# Interface mutations in a nanobody designed against a bacterial cold-shock protein

The target was a bacterial cold-shock protein, a member of a family of small proteins that bind single-stranded nucleic acids.

Target sequence: MSQGTVKWFNPAKGYGFITPDEGGTDVFVHFSALDASLTRNGERNLAEGQRVEFQIISGQKGPQAEQVQLV

Starting binder, a 117-residue nanobody: EVQLVESGGGLVQPGRSLTLSCAASGFTISDYFLGWYRQAPGKQRELVAAIYDTFLYPADSVKGRFTISRDNAKNSIYLQMNSLRPEDTALYYCAAMEPGEEGPDYWGQGTQVTVSS

The two are predicted to dock like this:
């Protein structure tokens, strides 16, 4: 379980990036990885600066987030 | 020059299947976030399914019915749509987005899918 800060998230595109607290490459996050509690007005999304916890999975193109929740 | 060209849309009866294709040119799809989106009249565009790296991101409304795939050798992406319902009626777009950069997003012109008796 990792923690980080949302760098940016574009609700229209459905993805963004998280800056992990431990450093390293920014972590890709798709809206489908967000816990349902992050739903506002029927949409799961994030805002710049939000504190989150998440699981990191390794892809060939870099780290990706899963099971994203508010801290 | 970058292009995304969708094909395979049409009029089908409920419960039937369609396969949409999206041929990409001017770039290599393997490095991109790739998705199918749809927009019905009077509604906002919504994600249907996406693929990035080795992971799939189907929307909840189509999970178990629609499957996104890609063929890097043909530089193409596909959407297999099974068990179609009238609420799947929409203009379906293929999109490619460069992750981690502020690069341009690429969109196709769309292909219409109409599910009606």
């Amino acid at each position: 379980m990792s923690q980080g800060t949302v760098k940016w998230f574009n609700p229209a595109k459905g993805y963004g990036f998280i800056t992990p607290d431990e450093g390293g490459t920014d972590v890709f996050v798709h809206f489908s990885a967000l816990d349902a509690s992050l739903t506002r007005n029927g949409e799961r999304n994030l805002a710049e600066g939000q504190r989150v916890e998440f699981q990191i999975i390794s892809g060939q193109k870099g780290p990706q987030a899963e099971q994203v929740q508010l801290v | 020059e970058v292009q995304l060209v969708e094909s395979g849309g049409g009029l089908v009866q409920p419960g039937r299947s369609l396969t949409l294709s999206c041929a990409a040119s001017g770039f290599t799809i393997s490095d991109y976030f790739l998705g199918w989106y749809r927009q019905a009249p009077g509604k906002q565009r919504e994600l249907v399914a996406a693929i990035y790296d080795t992971f799939l991101y189907p929307a909840d409304s189509v999970k178990g019915r629609f499957t996104i795939s890609r063929d890097n050798a043909k530089n193409s992406i596909y959407l297999q749509m099974n068990s179609l319902r009238p609420e799947d009626t929409a203009l379906y777009y293929c999109a490619a987005m460069e992750p981690g950069e502020e690069g341009p997003d690429y969109w196709g012109q769309g292909t219409q899918v109409t599910v009606s008796s």

The site on the target comprised aromatic strand residues (W8, Y15, F17, F28, H30), helical F31 and S32, the polar N10 and K13, and the segment from I57 to Q64. Numbering ran sequentially along each chain rather than by an antibody scheme. All structures were modeled, and every effect on binding was predicted, not measured.

## CDR3 and binder position 53

P99->T + G100->Y was a predicted regression from the starting design. Neither the start nor this variant could be placed reliably on the target, so contacts offered no explanation.

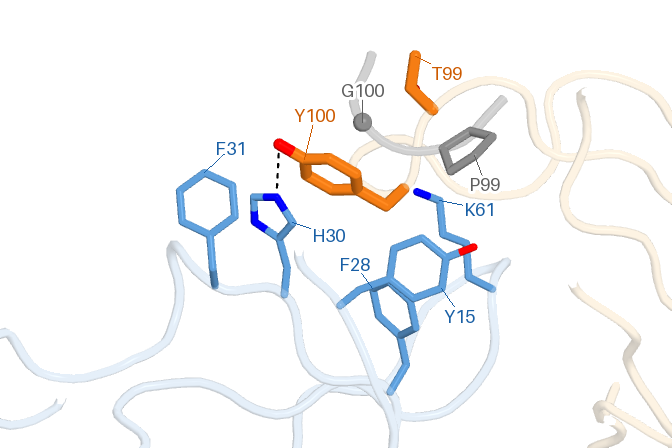
P99->T + G100->Y near target Y15, F28 and H30, with the old binder laid onto the new pose (old side chains gray, new orange, target residues blue). Throughout, dashed lines are the polar contacts of just the one model drawn; the description keeps to bonds found in a majority of the models.

With D53->F, affinity was expected to decrease. The binding mode remained unresolved after this CDR2 mutation, and the starting design was retained.

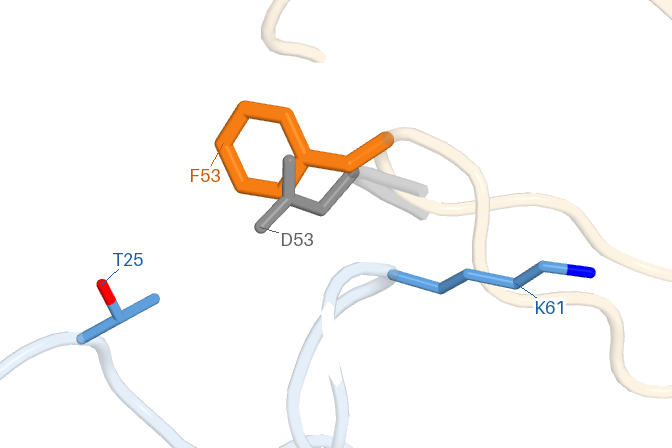
D53->F near target T25 and K61, with the old binder superposed on the new pose.

P99->I was predicted to favor binding and was carried forward. A defined complex emerged, in which binder I99 rested against target Y15 and F17. Isoleucine plausibly suited these rings as a nonpolar partner, and removing proline may also have freed the CDR3 backbone.

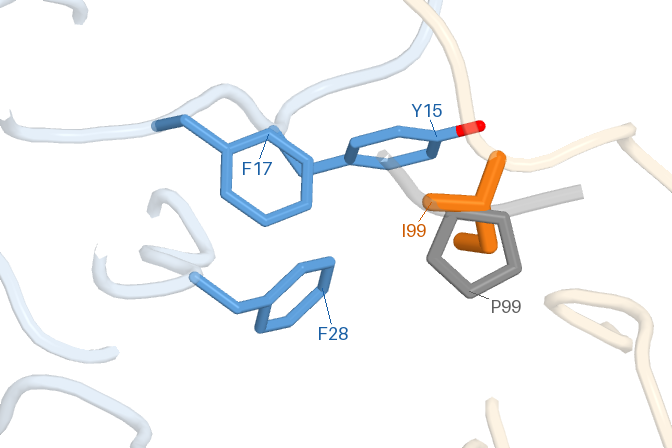
P99->I beside target Y15, F17 and F28.

M97->D + E101->R was computed to be about level with the best design so far and was not kept. Binder D97 preserved methionine's contacts with target K13 and Y15, adding a salt bridge and a hydrogen bond, respectively, while binder R101 paired with target E48. Binder D105 lost its salt bridge to target K13, perhaps offsetting these gains.

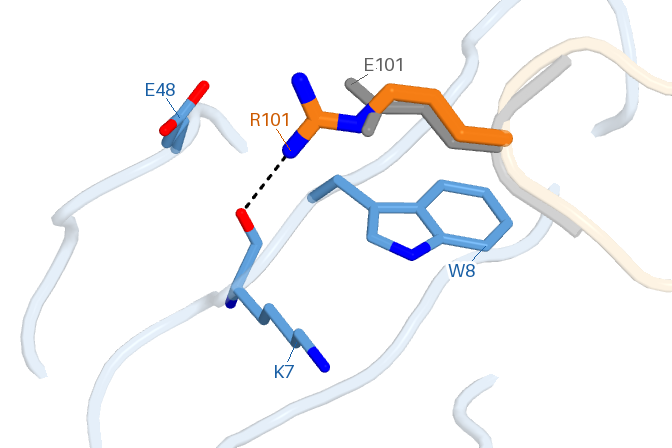
E101->R with target K7, W8 and E48.

With D53->W + G100->V, predicted affinity fell sharply, and the complex became ill-defined. Binder D53 had hydrogen-bonded to the backbone of target Q60 and K61, an arrangement that bulky tryptophan probably could not reproduce, although valine may have contributed too.

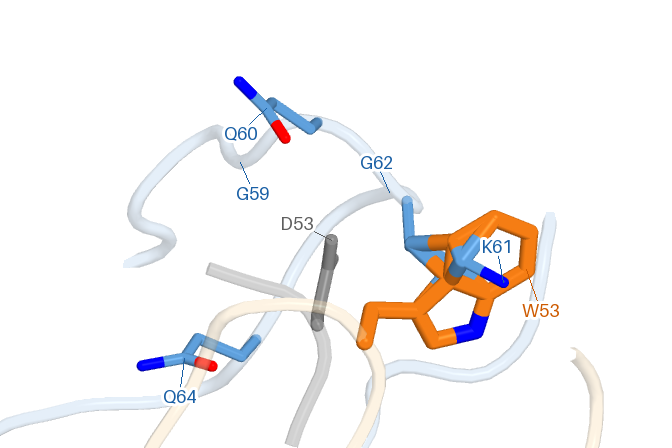
D53->W beside target G59 to G62 and Q64.

G100->E was favorable for modeled binding and was adopted. Binder G100 had only grazed target W8, K13 and Y15, and glutamate merely brushed W8, so direct contacts did not account for the gain.

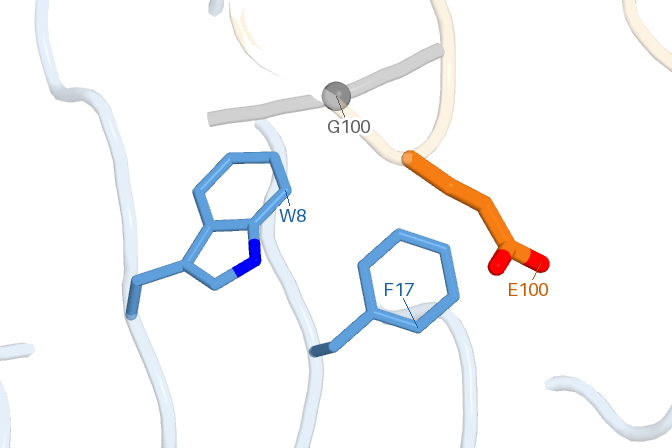
G100->E near target W8 and F17.

## The aromatic face and its neighboring loops

F33->Y was a predicted step back from the best design so far. Tyrosine kept phenylalanine's packing against target Y15, F28 and H30 and added a hydrogen bond to H30. In this background, the bond may not have repaid the cost of removing water from the hydroxyl.

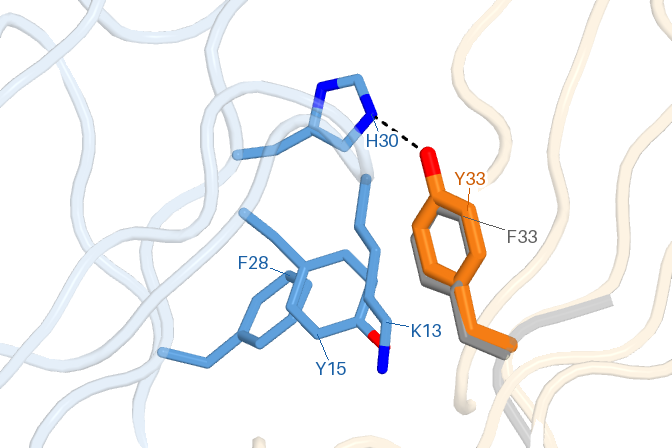
F33->Y among target K13, Y15, F28 and H30.

After Y52->K + I99->M, affinity was expected to drop steeply, and no dependable binding mode remained. Binder Y52 had lain against target F28 and K61, and binder I99 against target F17. Charge repulsion near target K61 or a poorer fit of methionine could each have been responsible.

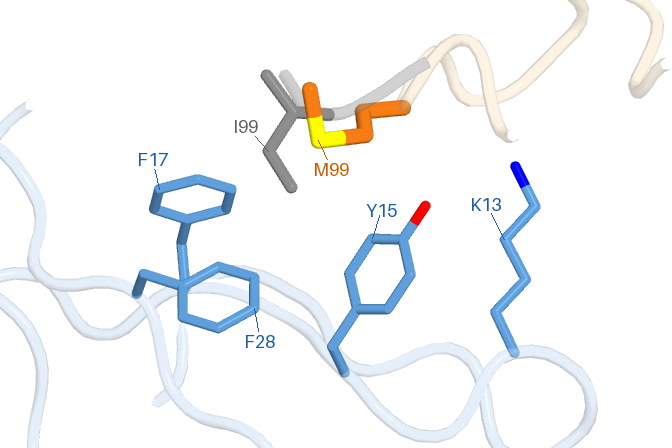
I99->M overlaid on the earlier design's pose, near target K13, Y15, F17 and F28.

The reversion I99->P was strongly unfavorable for predicted binding. It removed the isoleucine that contacted target F17 and left the binder without a settled position, indicating that binder E100 could not compensate for proline here.

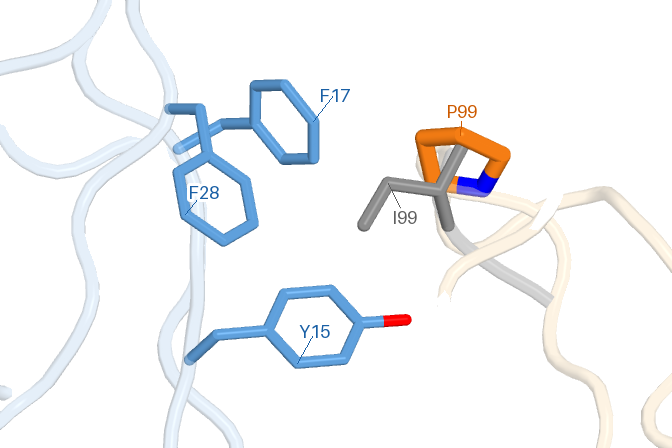
I99->P with target Y15, F17 and F28.

F33->W + D53->E was a large computed regression, again with an uncertain complex. Both mutations enlarged engaged side chains: binder F33 had met target Y15, F28 and H30, and binder D53 the target's G59 to K61 loop. Crowding at either site was plausible.

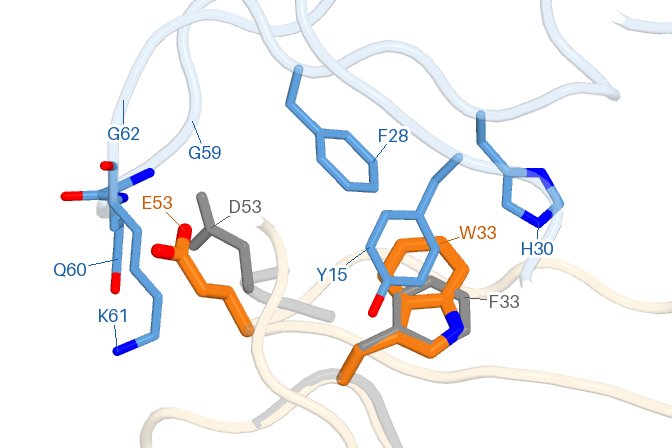
F33->W + D53->E overlaid on the earlier design's pose, with target Y15, F28, H30 and G59 to G62.

With S30->D + F33->Y, predicted affinity rose markedly, and both mutations were retained. Binder S30 had scarcely reached target K61, whereas D30 formed a backbone hydrogen bond with it. Binder Y33 again bonded to target H30, and binder E101 and G103 gained backbone hydrogen bonds to target N10 and K13. Since F33->Y alone had fared worse in the same background, the gain appeared to require S30->D, by itself or in cooperation with tyrosine.

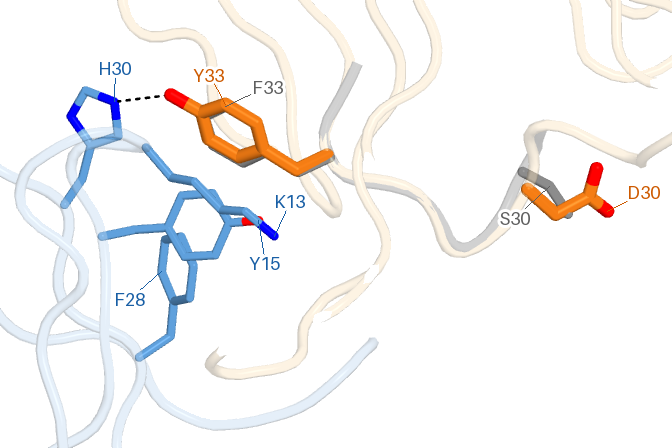
S30->D + F33->Y with target K13, Y15, F28 and H30.

Y33->Q + Y57->R was predicted to be highly unfavorable for binding. Binder Q33 still touched target Y15 and bonded to the target's K13 backbone, but lost target F28 and H30. Salt bridges appeared from binder R57 to target E66 and from binder D60 to target R44. The added polar contacts apparently could not replace what the tyrosine rings had supplied.

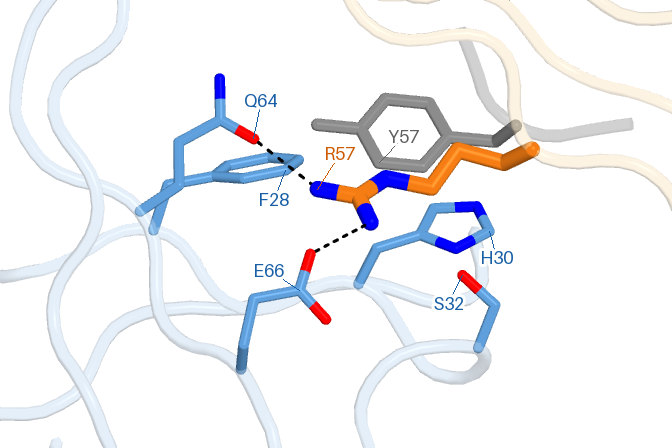
Y57->R near target H30, S32, Q64 and E66.

## CDR3 around target K13 and Y15

E98->L was a modeled regression from the best design so far. The backbone hydrogen bond to target Y15 gave way to a marginal contact, and binder E101 lost its bond to target N10, although binder I99 reached target F28. This pattern suggested a shift of the loop.

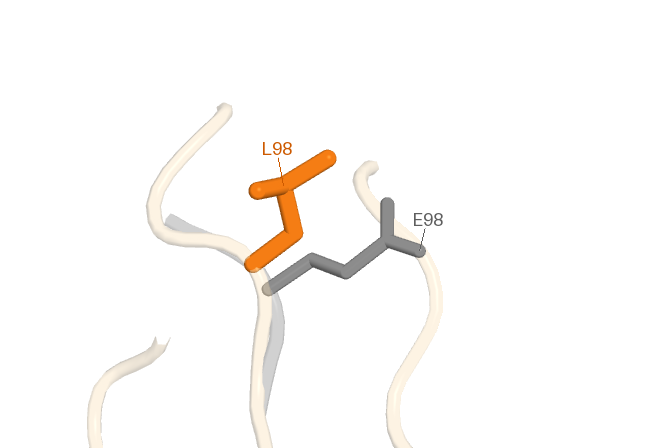
E98->L, with no target residue near enough to be drawn.

With D31->F + M97->V, affinity was expected to decrease greatly, and the binder could no longer be positioned with confidence. Phenylalanine could not form the salt bridge from binder D31 to target K61, and valine may have been too short to reach target K13 and Y15 as methionine had. The effects were not separated.

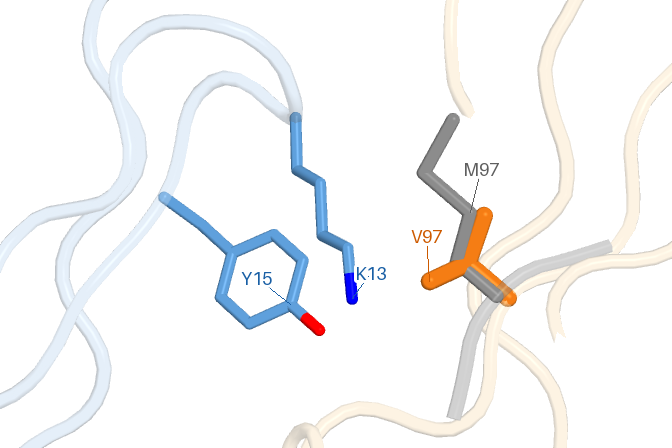
M97->V beside target K13 and Y15.

E98->K + D105->I was favorable for computed binding and was carried forward. Binder K98 kept the backbone hydrogen bond to target Y15. Binder I105 packed against target K13 in place of aspartate's salt bridge, and binder E100 gained a backbone hydrogen bond to the same lysine. The hydrocarbon stem of lysine can accommodate a nonpolar neighbor, but neither mutation could be credited individually.

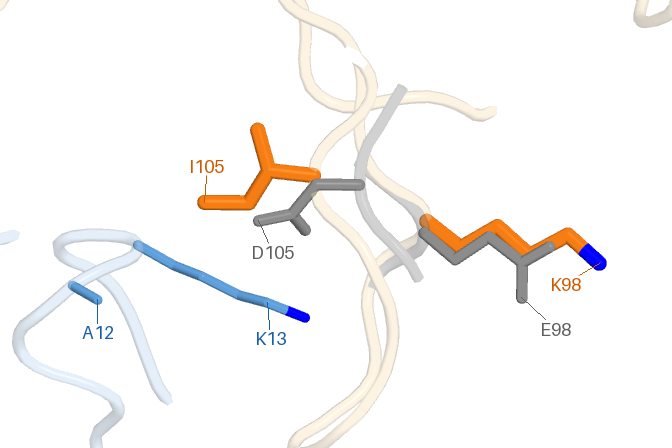
E98->K + D105->I near target A12 and K13.

## CDR2 and the target's exposed rings

Y57->S was a large predicted regression. Tyrosine had leaned on target H30 and hydrogen-bonded to target Q64, whereas serine bonded only to target S32. Binder F55 left target I57, S58 and G59 for target F28 and H30, suggesting that the tyrosine ring had also held CDR2 in register.

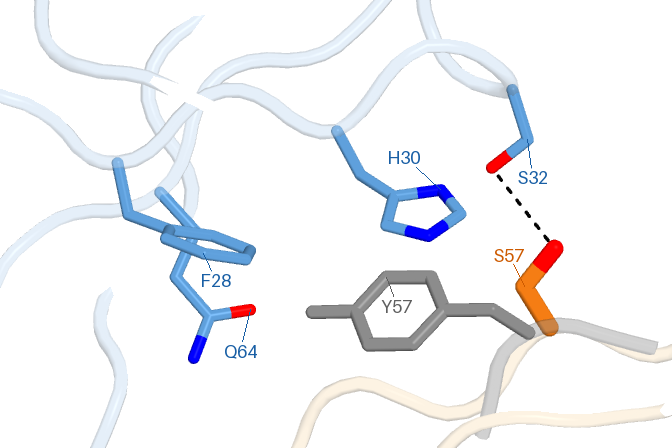
Y57->S with target F28, H30, S32 and Q64.

After Y33->W + T54->Y, modeled affinity decreased substantially. Binder W33 retained the aromatic packing but lost the hydrogen bond to target H30. Binder Y54 kept threonine's contact with target Q60 and reached target G59 and the S58 backbone, while binder F55 lost its contact with that serine. Either larger ring may have disturbed the fit.

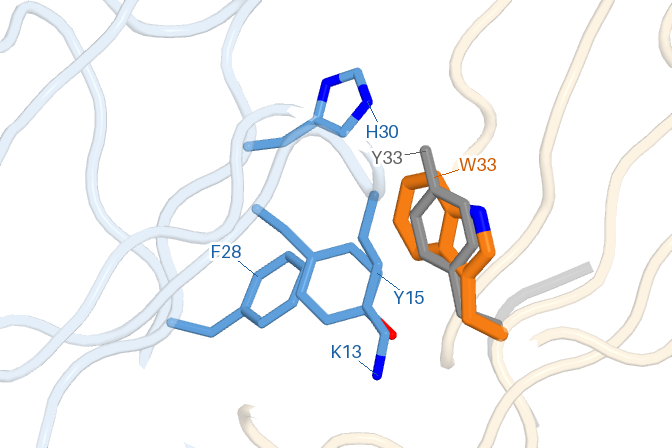
Y33->W among target K13, Y15, F28 and H30.

A50->L + E100->R was very unfavorable for predicted binding and yielded no reliable complex. Binder A50 had lightly touched target H30, perhaps with little room for leucine. Binder E100 had made a backbone hydrogen bond to target K13, whose charge may have repelled arginine.

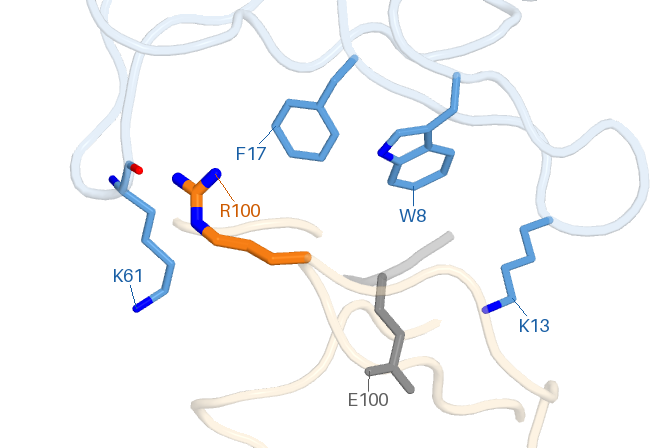
E100->R overlaid on the earlier design's pose, near target W8, K13, F17 and K61.

I99->V brought essentially no predicted change from the best design so far and was not adopted. Valine maintained contact with target Y15 and F17 and also met target F28, suggesting that either β-branched nonpolar side chain suited this patch.

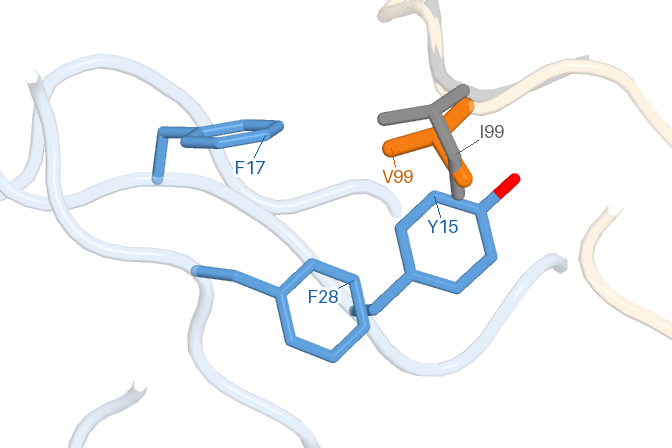
I99->V beside target Y15, F17 and F28.

## The complete interface

The best design overall carried S30->D + F33->Y + E98->K + P99->I + G100->E + D105->I. It was predicted to bind far better than the start, with a confidently modeled interface.

Final sequence: EVQLVESGGGLVQPGRSLTLSCAASGFTIDDYYLGWYRQAPGKQRELVAAIYDTFLYPADSVKGRFTISRDNAKNSIYLQMNSLRPEDTALYYCAAMKIEEEGPIYWGQGTQVTVSS

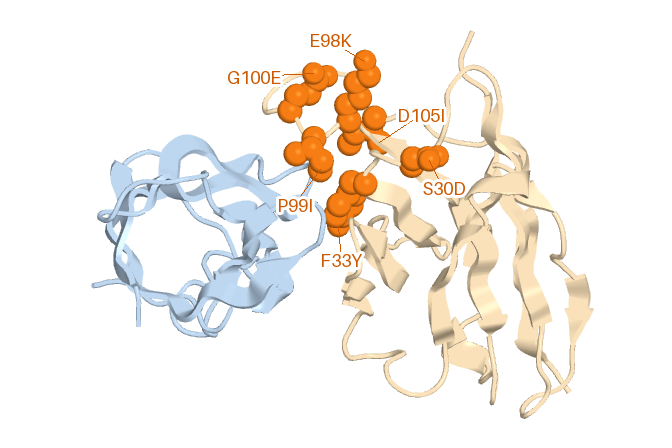
The final complex, with the target pale blue, the binder pale orange and side chains that differ from the start as orange spheres.

The predictions favored a binder that covered the target's aromatic face with rings and nonpolar side chains: tyrosines at binder positions 33, 52 and 57, methionine at 97, and isoleucine or valine at 99. Binder Y33 was favored over phenylalanine only when accompanied by D30. Along the target's I57 to Q64 segment, the preferred design used binder D31 for a salt bridge to target K61, the short acidic D53 for hydrogen bonds to the target backbone, and F55 for packing. Its CDR3 held target N10, K13 and Y15 through backbone hydrogen bonds, with binder E101 against target W8 and binder I105 against target K13.

The predictions disfavored proline at binder position 99, serine at 57, leucine at 98 and phenylalanine at 53. Paired mutations argued less directly against tryptophan or glutamine at 33, other enlargements at 53, and positive charges near the target's lysines at binder positions 52 and 100. Additional salt bridges did not ensure better predicted binding, particularly when they came at the expense of aromatic packing.